The target was N-(5'-phosphoribosyl)anthranilate isomerase from Pseudomonadota.

Target sequence: MHTRIKICGLTRPDDVKAAIDCGADALGFVFYERSPRHVSLAQAERLLTLLPPLVSAVGLFVDASAEAVRATLAAVPLDQLQFHGAESADFCRQFGRRWFKAVPMRDLPDAASAAAWLAAYPDSSAFLFDAFGRAQMGGSGEVFDWSCLPPTDRPVILAGGLHAGNVGDAIRRFRPFAVDVSSGVESAPGVKSSAKMRAFITAVRNAYEPDSP

Starting binder sequence: MNYPEARAFHDKTLPEFLAERGRTVKDVSQEKIEQAFKAFQRWLKAMARAGPTMKDIYAALIAILEAYFG

Structure prediction before any mutation:
């Protein structure tokens, strides 16, 4: 199975170019003002001009109003929506775009409550398991506790605390559809490191290779 | 918490779920009952701002009971 790579929290043109050059499949842009990775509509519009076809633009929202999401979609040509708050499935459906729901594993530390969360989103296109939830809406660098993942037949995206040093183990153990990284490839909040992005993507590719021990 | 299913967990939904499977509350561990209720409380807290419907709450409760007693 081929593990896809999402790099989230992009704010600078050079970082967008570097992420594409390293082989990212999806780029994430954060429309949540309290995030250090937040982008304005004008910033995002400029950044998205850099995306070639077959690289997906994902907008991340946290409990935004429907009006705010619609304003973003009118200004910024997002391909998919990532709802990272406590948005209802009805809320997520209303925008006419593919969307997927984050699962706040910090708040749902047992498989049963996490499975119940998934059941509330029967038409989510994937589930993004945020291993440490969020106290302040940022990555922590802490190790993901994989023992709490509920079973699902939808694509699984692993997120939260991933970096080049731990992503291989996550892939070998769980064989996810995709992995998502933000702070684990940064030199500062909202500023990516090309070297760290390259190391991360290399670790993903090496872990997926069938001859890995 | 004002959701009827939360108030009915111990008195109705858990006993009915078990009875449909030929069991009673006496047939299951008190520890598992407590764990299932805690999982349900965690779900309700996490989902509260989404404004879940009664259907959503019931579906979540059934999924949790399946995980512990299914």
């Amino acid at each position: 199975m081929h593990t896809r790579i999402k790099i989230c929290g992009l704010t600078r043109p050079d970082d967008v170019k570097a992420a594409i050059d390293c082989g990212a499949d999806a780029l994430g842009f954060v429309f949540y003002e309290r995030s250090p990775r937040h982008v304005s509509l004008a910033q995002a519009e400029r950044l998205l001009t850099l995306l070639p076809p077959l690289v997906s633009a994902v907008g991340l929202f946290v409990d935004a109003s429907a009006e705010a999401v619609r304003a973003t979609l009118a200004a910024v040509p997002l391909d998919q929506l990532q709802f990272h708050g406590a948005e209802s499935a009805d809320f997520c459906r209303q925008f006419g775009r593919r969307w997927f729901k984050a699962v706040p594993m910090r708040d749902l530390p047992d498989a049963a409550s996490a499975a119940a969360w998934l059941a509330a989103y029967p038409d989510s296109s994937a589930f993004l398991f945020d291993a440490f939830g969020r106290a302040q809406m940022g990555g922590s660098g802490e190790v993901f506790d994989w023992s709490c993942l509920p079973p699902t037949d939808r694509p699984v995206i692993l997120a939260g605390g991933l970096h080049a040093g731990n992503v291989g183990d996550a892939i070998r153990r769980f064989r996810p559809f995709a992995v998502d990284v933000s702070s684990g490839v940064e030199s500062a909040p909202g500023v990516k490191s090309s070297a760290k992005m390259r190391a991360f993507i290399t670790a993903v590719r090496n872990a997926y290779e069938p001859d890995s021990p | 918490m004002n959701y009827p299913e939360a108030r009915a967990f111990h008195d109705k939904t858990l006993p009915e779920f078990l009875a449909e499977r030929g069991r009673t509350v006496k047939d299951v561990s008190q520890e598992k009952i407590e764990q299932a209720f805690k999982a349900f409380q965690r779900w309700l807290k996490a989902m509260a701002r989404a404004g879940p419907t009664m259907k959503d709450i019931y579906a979540a409760l059934i999924a949790i009971l399946e995980a512990y007693f299914g």

All structures and outcomes here were computed rather than measured, so every statement about binding is a prediction.

## Lysine at 64

The first mutant put lysine in place of Ile64, which lay on the binder's third helix against the target's Ala112 and Ala116. Predicted affinity fell sharply, so the starting design remained the template, the best design so far and the basis for the next mutant. No reliable bound arrangement emerged, probably because a charge was costly to bury against two alanine methyl groups.

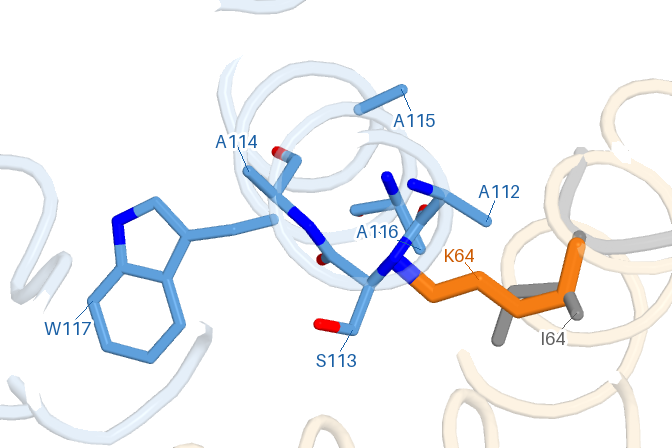
Lysine (orange) in place of Ile64 (gray), overlaid on the earlier design's pose, with target residues Ala112 to Trp117 in blue. Here and below, any dashes link polar atoms that lie close in one sampled model; the text counts only contacts that most of the models share.

## Leucine at 46

Next came leucine in place of Ala46, a second-helix residue nestled against the target's Leu108 and Trp117. This mutant was expected to bind far less avidly than the template and was dropped. It could not be placed on the target with confidence, which suggested too little room for leucine.

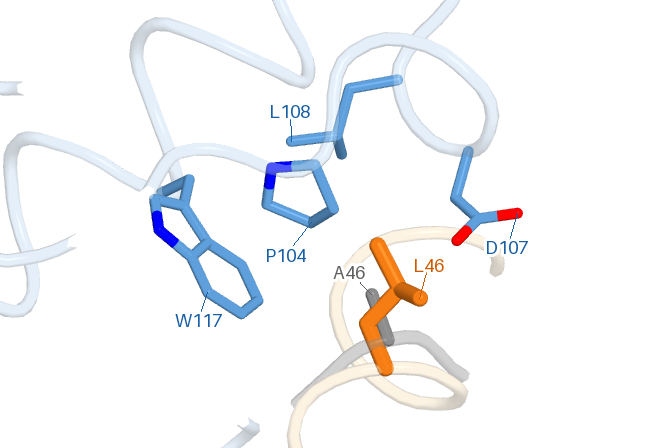
Leucine in place of Ala46, near the target's Leu108 and Trp117.

## Tryptophan at 46, leucine at 47

Tryptophan in place of Ala46 was paired with leucine in place of Met47. The alanine had touched the target's Leu108 and Trp117, the methionine its Trp117 and Tyr121. With both present, modelled binding was greatly diminished, and neither was kept. There was no dependable complex to inspect. Crowding by tryptophan seemed likely, though the leucine could have contributed.

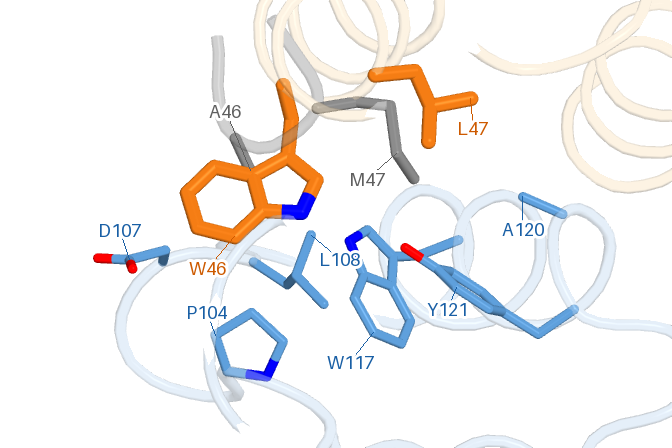
Tryptophan and leucine in place of Ala46 and Met47, with the target's Leu108, Trp117 and Tyr121.

## Valine at 67

On the third helix, valine went in place of Ala67, which rested on the target's Ala112. Predicted binding improved, and this mutant became the template. Valine met the same alanine and gained no new partner, so its larger nonpolar surface may simply have covered that spot better.

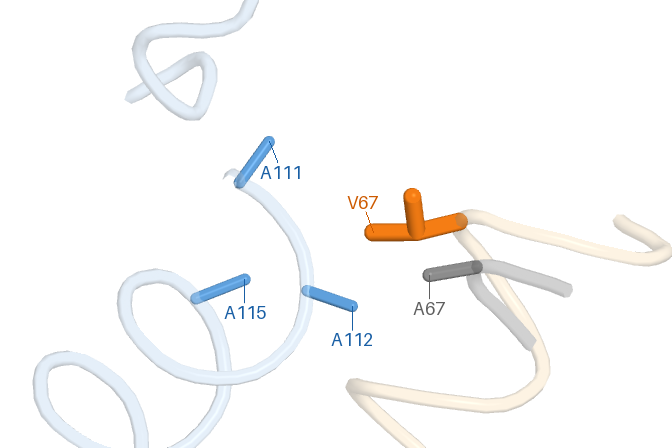
Valine in place of Ala67, beside the target's Ala111, Ala112 and Ala115.

## Phenylalanine at 68

The neighboring Tyr68 also leaned on the target's Ala112, and phenylalanine was tried in its place. Computed affinity stayed about where it was, so the template kept tyrosine. The new ring still touched Ala112, suggesting that the hydroxyl added little.

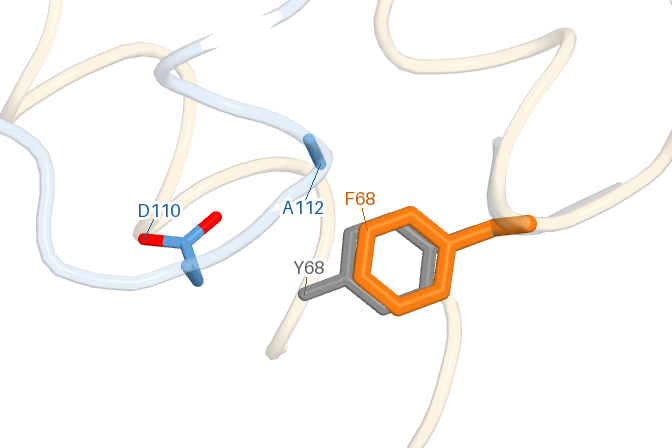
Phenylalanine in place of Tyr68, with the target's Asp110 and Ala112.

## Phenylalanine at 43, isoleucine at 56

This mutant had phenylalanine in place of Trp43 and isoleucine in place of Asp56. On the second helix, Trp43 had contacted the target's Ala116 and Trp117 and hydrogen-bonded to the Ala116 backbone. On the third, Asp56 had no steady partner. The mutant was predicted to bind more avidly than the template, and both substitutions were carried forward.

Phe43 gave up the hydrogen bond but kept both target neighbors and reached Ala120. Ile56 also met that alanine, while the binder's Ala63 picked up the target's Ala115. Broader nonpolar coverage of the target helix was a plausible reason, but neither substitution could be credited alone.

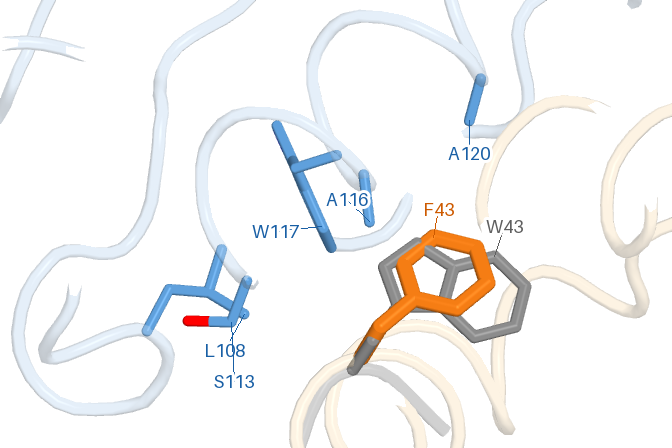
Phenylalanine in place of Trp43, with the target's Ala116, Trp117 and Ala120.

## Tyrosine at 46

Tyrosine then went in place of Ala46, against the target's Leu108 and Trp117. In its presence, predicted binding was much diminished, and alanine stayed. The tyrosine touched the target's Asp107 and Leu108 but no longer Trp117, as though the ring could not fit where the methyl had sat. That reading agreed with the earlier bulky substitutions here.

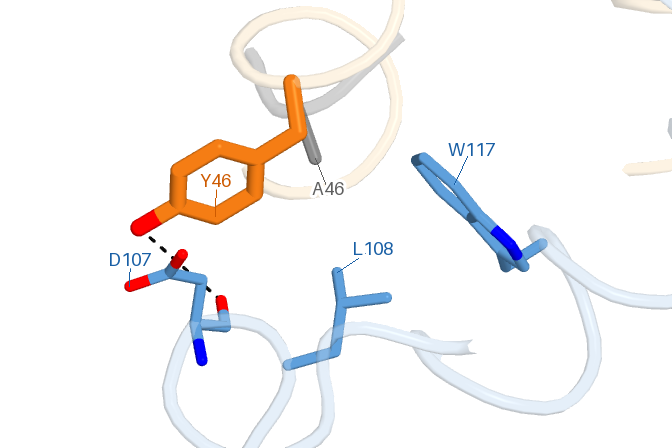
Tyrosine in place of Ala46, among the target's Asp107, Leu108 and Trp117.

## Phenylalanine at 60

Phenylalanine was put in place of Ala60, a third-helix residue that touched the target's Ala116 in the template. Modelled binding deteriorated badly, and the mutant was set aside. Its position on the target was uncertain, perhaps because so large a ring held the facing helices apart.

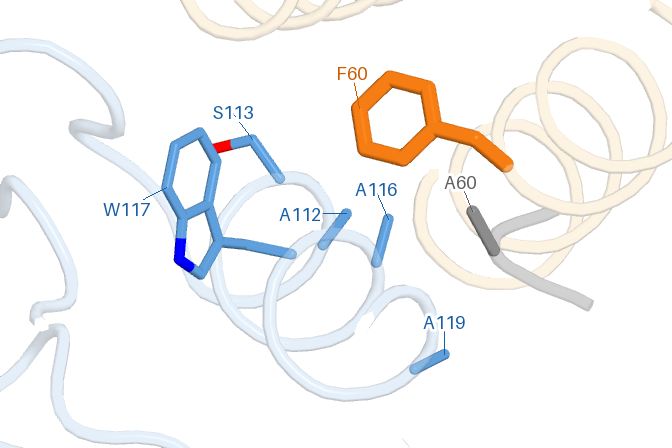
Phenylalanine in place of Ala60, near the target's Ala116, Trp117 and Ala119.

## Leucine at 42, threonine at 63

Leucine in place of Arg42 came with threonine in place of Ala63. From the second helix, the arginine had lain against Pro109 in a target loop and formed a salt bridge with its Asp110. The third-helix alanine had touched the target's Ala115. Together the substitutions weakened predicted affinity, and the template stood.

The contacts with Pro109 and Ala115 survived, but the salt bridge was gone. That loss was a likely cause, although threonine's branched, polar side chain may also have suited the helix poorly.

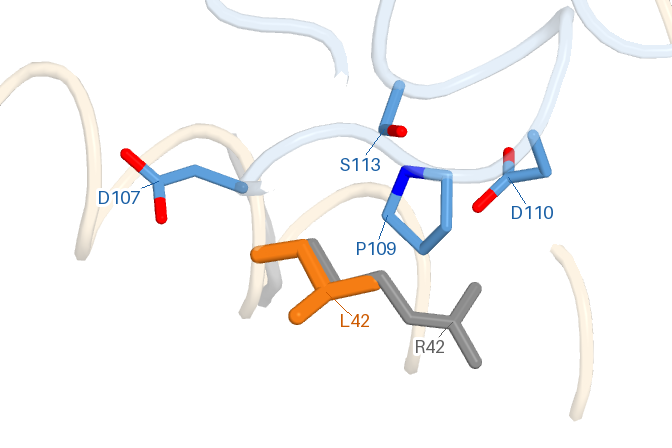
Leucine in place of Arg42, beside the target's Pro109 and Asp110.

## Serine at 39

Serine went in place of Ala39, which met the target's Ala112 and Ser113 from the second helix. The mutant was expected to bind about as well as the template and was not adopted. Serine kept both contacts and added a hydrogen bond to the target's Asp110, which may only have repaid the cost of taking those polar groups from water.

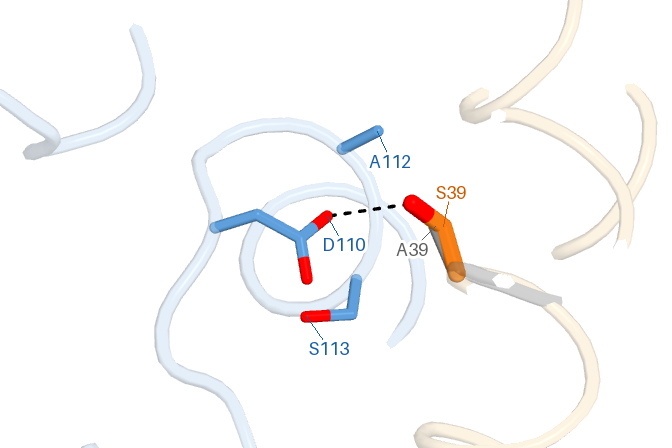
Serine in place of Ala39, with the target's Asp110, Ala112 and Ser113.

## Proline at 56

The next substitution was proline in place of Ile56, which lay against the target's Ala120. With proline present, computed binding was greatly reduced, so isoleucine was retained. Proline still reached Ala120, but the binder's Ala50 lost touch with the target's Ser88. Its rigid ring and missing backbone hydrogen may have distorted the start of the third helix and shifted the end of the second.

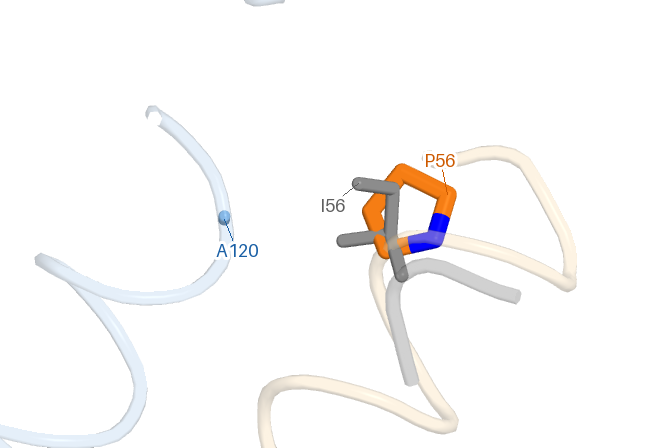
Proline in place of Ile56, next to the target's Ala120.

## Glutamate at 64

Glutamate was tried in place of Ile64, over the target's Ala112 and Ala116. Predicted binding deteriorated steeply, and the template was unchanged. As with lysine, no trustworthy complex formed in the model. Since both charges fared badly, the patch seemed to need a nonpolar partner.

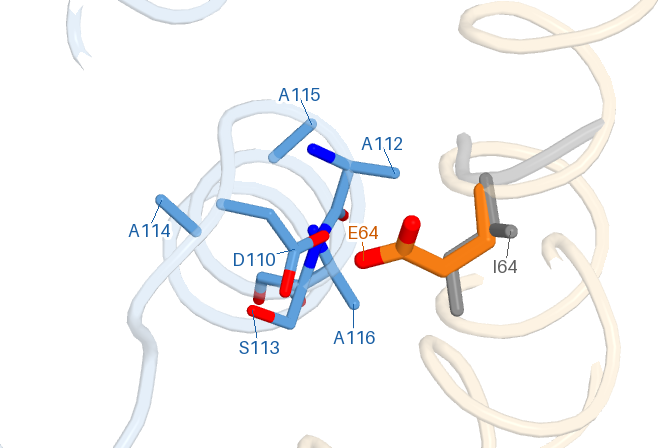
Glutamate in place of Ile64, overlaid on the earlier design's pose, with the target's Asp110, Ala112 and Ala116.

## Tyrosine at 67

Tyrosine followed in place of Val67, whose partner was the target's Ala112. It left modelled affinity essentially as it was, and valine stayed. The ring kept that contact and extended to the target's Ala111 and Pro151. The position evidently had room, but the contacts did not explain why the extra reach brought no gain.

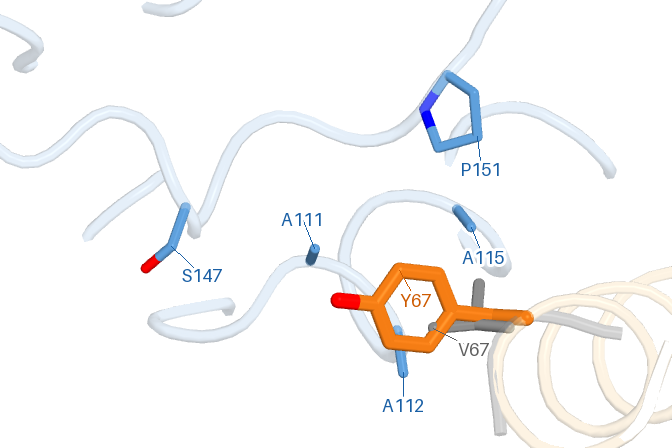
Tyrosine in place of Val67, with the target's Ala111, Ala112 and Pro151.

## Phenylalanine at 63

Phenylalanine went in place of the binder's Ala63, which sat against the target's Ala115. This mutant was predicted to bind far less avidly than the template and was discarded. The ring touched the target's Ala119 instead, a helical turn away, probably because it was too large for the original space.

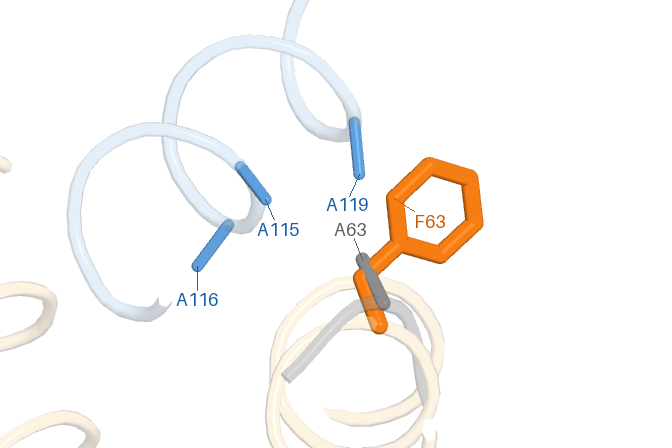
Phenylalanine in place of Ala63, alongside the target's Ala115, Ala116 and Ala119.

## Methionine at 43, serine at 68

Methionine in place of Phe43 was combined with serine in place of Tyr68. The phenylalanine had covered the target's Ala116, Trp117 and Ala120, and the tyrosine its Ala112. In the presence of this pair, predicted binding was severely diminished, and neither went forward. The model gave no convincing placement. Removing two aromatic rings probably cost too much packing, but their shares could not be separated.

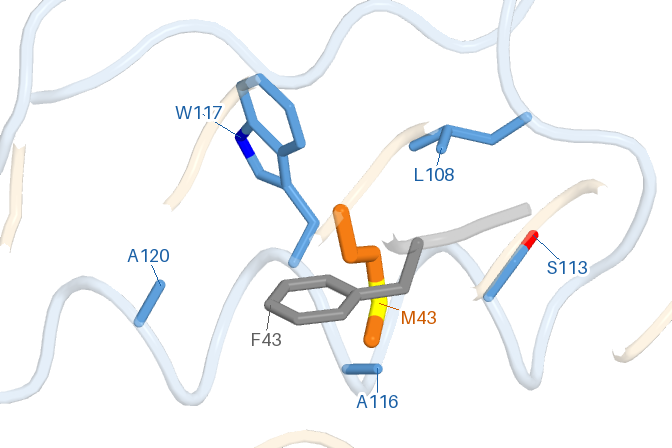
Methionine in place of Phe43, near the target's Ala116, Trp117 and Ala120.

## Serine at 50

Toward the end of the second helix, serine went in place of Ala50, which touched Ser88 in a target loop. Computed binding held steady, and the template kept alanine. Serine traded that contact for a hydrogen bond to the backbone of the target's Ala86, apparently an even exchange.

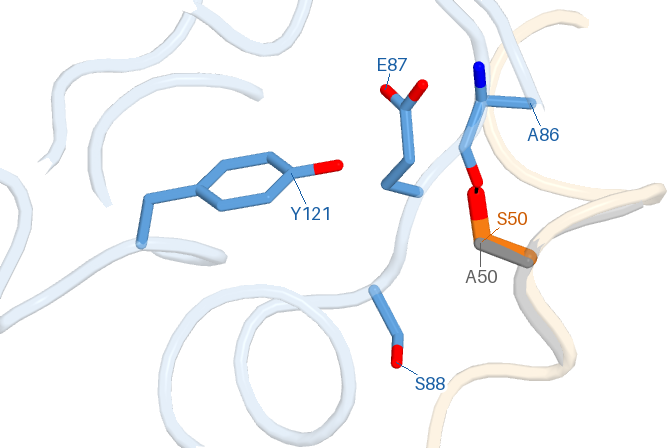
Serine in place of Ala50, with the target's Ala86, Glu87 and Ser88.

## Glutamine at 47

Glutamine was put in place of Met47, which stretched across the target's Trp117, Ala120 and Tyr121. Predicted affinity was little changed, so methionine remained. Glutamine stayed against Trp117 and hydrogen-bonded to Tyr121 but lost Ala120, while the binder's Ala46 parted from the target's Leu108. The new bond may have offset the lost packing.

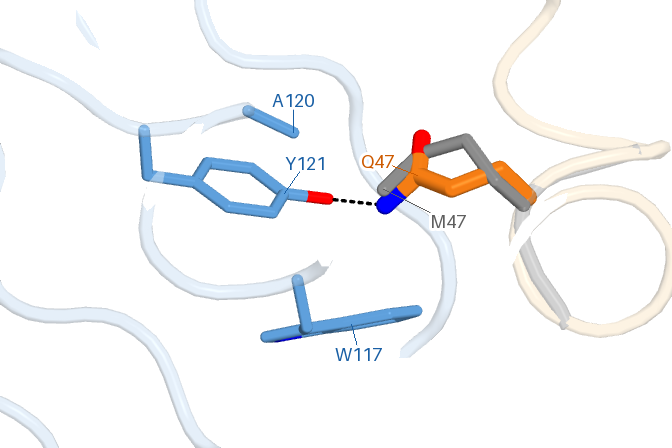
Glutamine in place of Met47, with the target's Trp117, Ala120 and Tyr121.

## Glycine at 60

Glycine went in place of Ala60, removing the methyl that touched the target's Ala116. The mutant was expected to bind more avidly than the template, and it took over that role. Glycine only grazed the target's Ala116 and Ala119, and the binder's Phe43 lost its contact with the target's Ala120, so the contacts alone did not explain the gain. Relief of crowding was one possibility, consistent with the result for phenylalanine here.

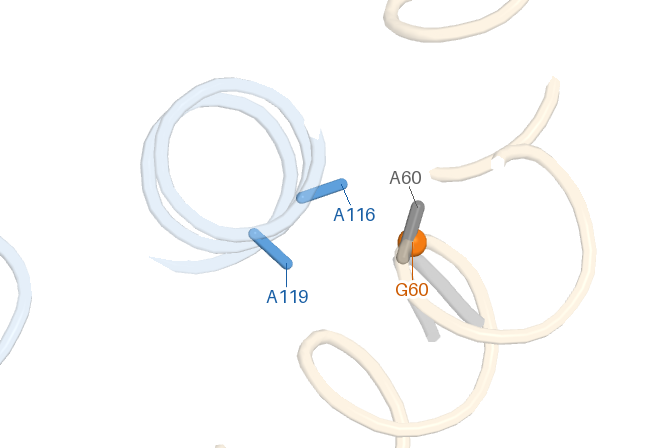
Glycine in place of Ala60, opposite the target's Ala116 and Ala119.

## What the predictions favored

The best design overall carried phenylalanine in place of Trp43, isoleucine in place of Asp56, glycine in place of Ala60 and valine in place of Ala67. It was predicted to bind far better than the starting design, with a confidently modelled interface.

Its sequence: MNYPEARAFHDKTLPEFLAERGRTVKDVSQEKIEQAFKAFQRFLKAMARAGPTMKIIYAGLIAILEVYFG

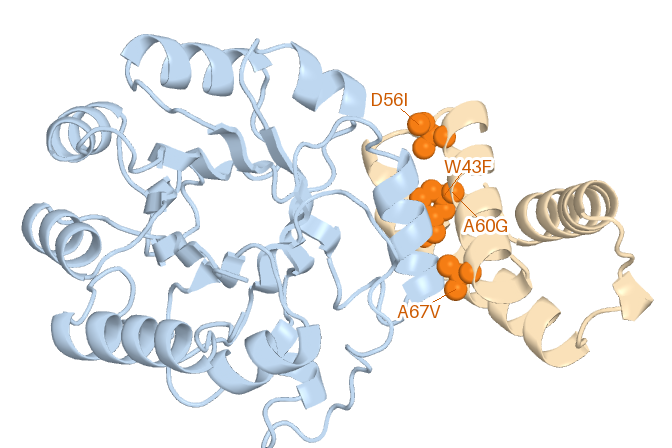
The whole final complex, with the target in pale blue, the binder in pale orange and the side chains that differ from the start as orange spheres.

The predictions favored a close-fitting nonpolar face against the target's alanine-rich helix. On the binder's second helix, Phe43 and Met47 met the target's Trp117, though glutamine served about as well at 47. On the third, Ile56 covered the target's Ala120, while Ile64, Val67 and Tyr68 gathered around its Ala112. Valine and tyrosine were comparable at 67, as were tyrosine and phenylalanine at 68.

Between these larger residues, the favored side chains were small: alanine at binder positions 46 and 63, and glycine at 60. At the edges, the binder's Arg42 and Arg49 formed salt bridges with the target's Asp110 and Asp63, respectively, although Arg42 was changed only in a pair and Arg49 was never varied. New hydrogen bonds from binder positions 39, 47 and 50 brought no clear predicted benefit.

The predictions argued against bulk at 46, 60 or 63, either charge at 64, proline at 56, and losing the rings at 43 and 68 together. They favored hydrophobic side chains where the target left room, and very small ones where the two proteins appeared to come closest.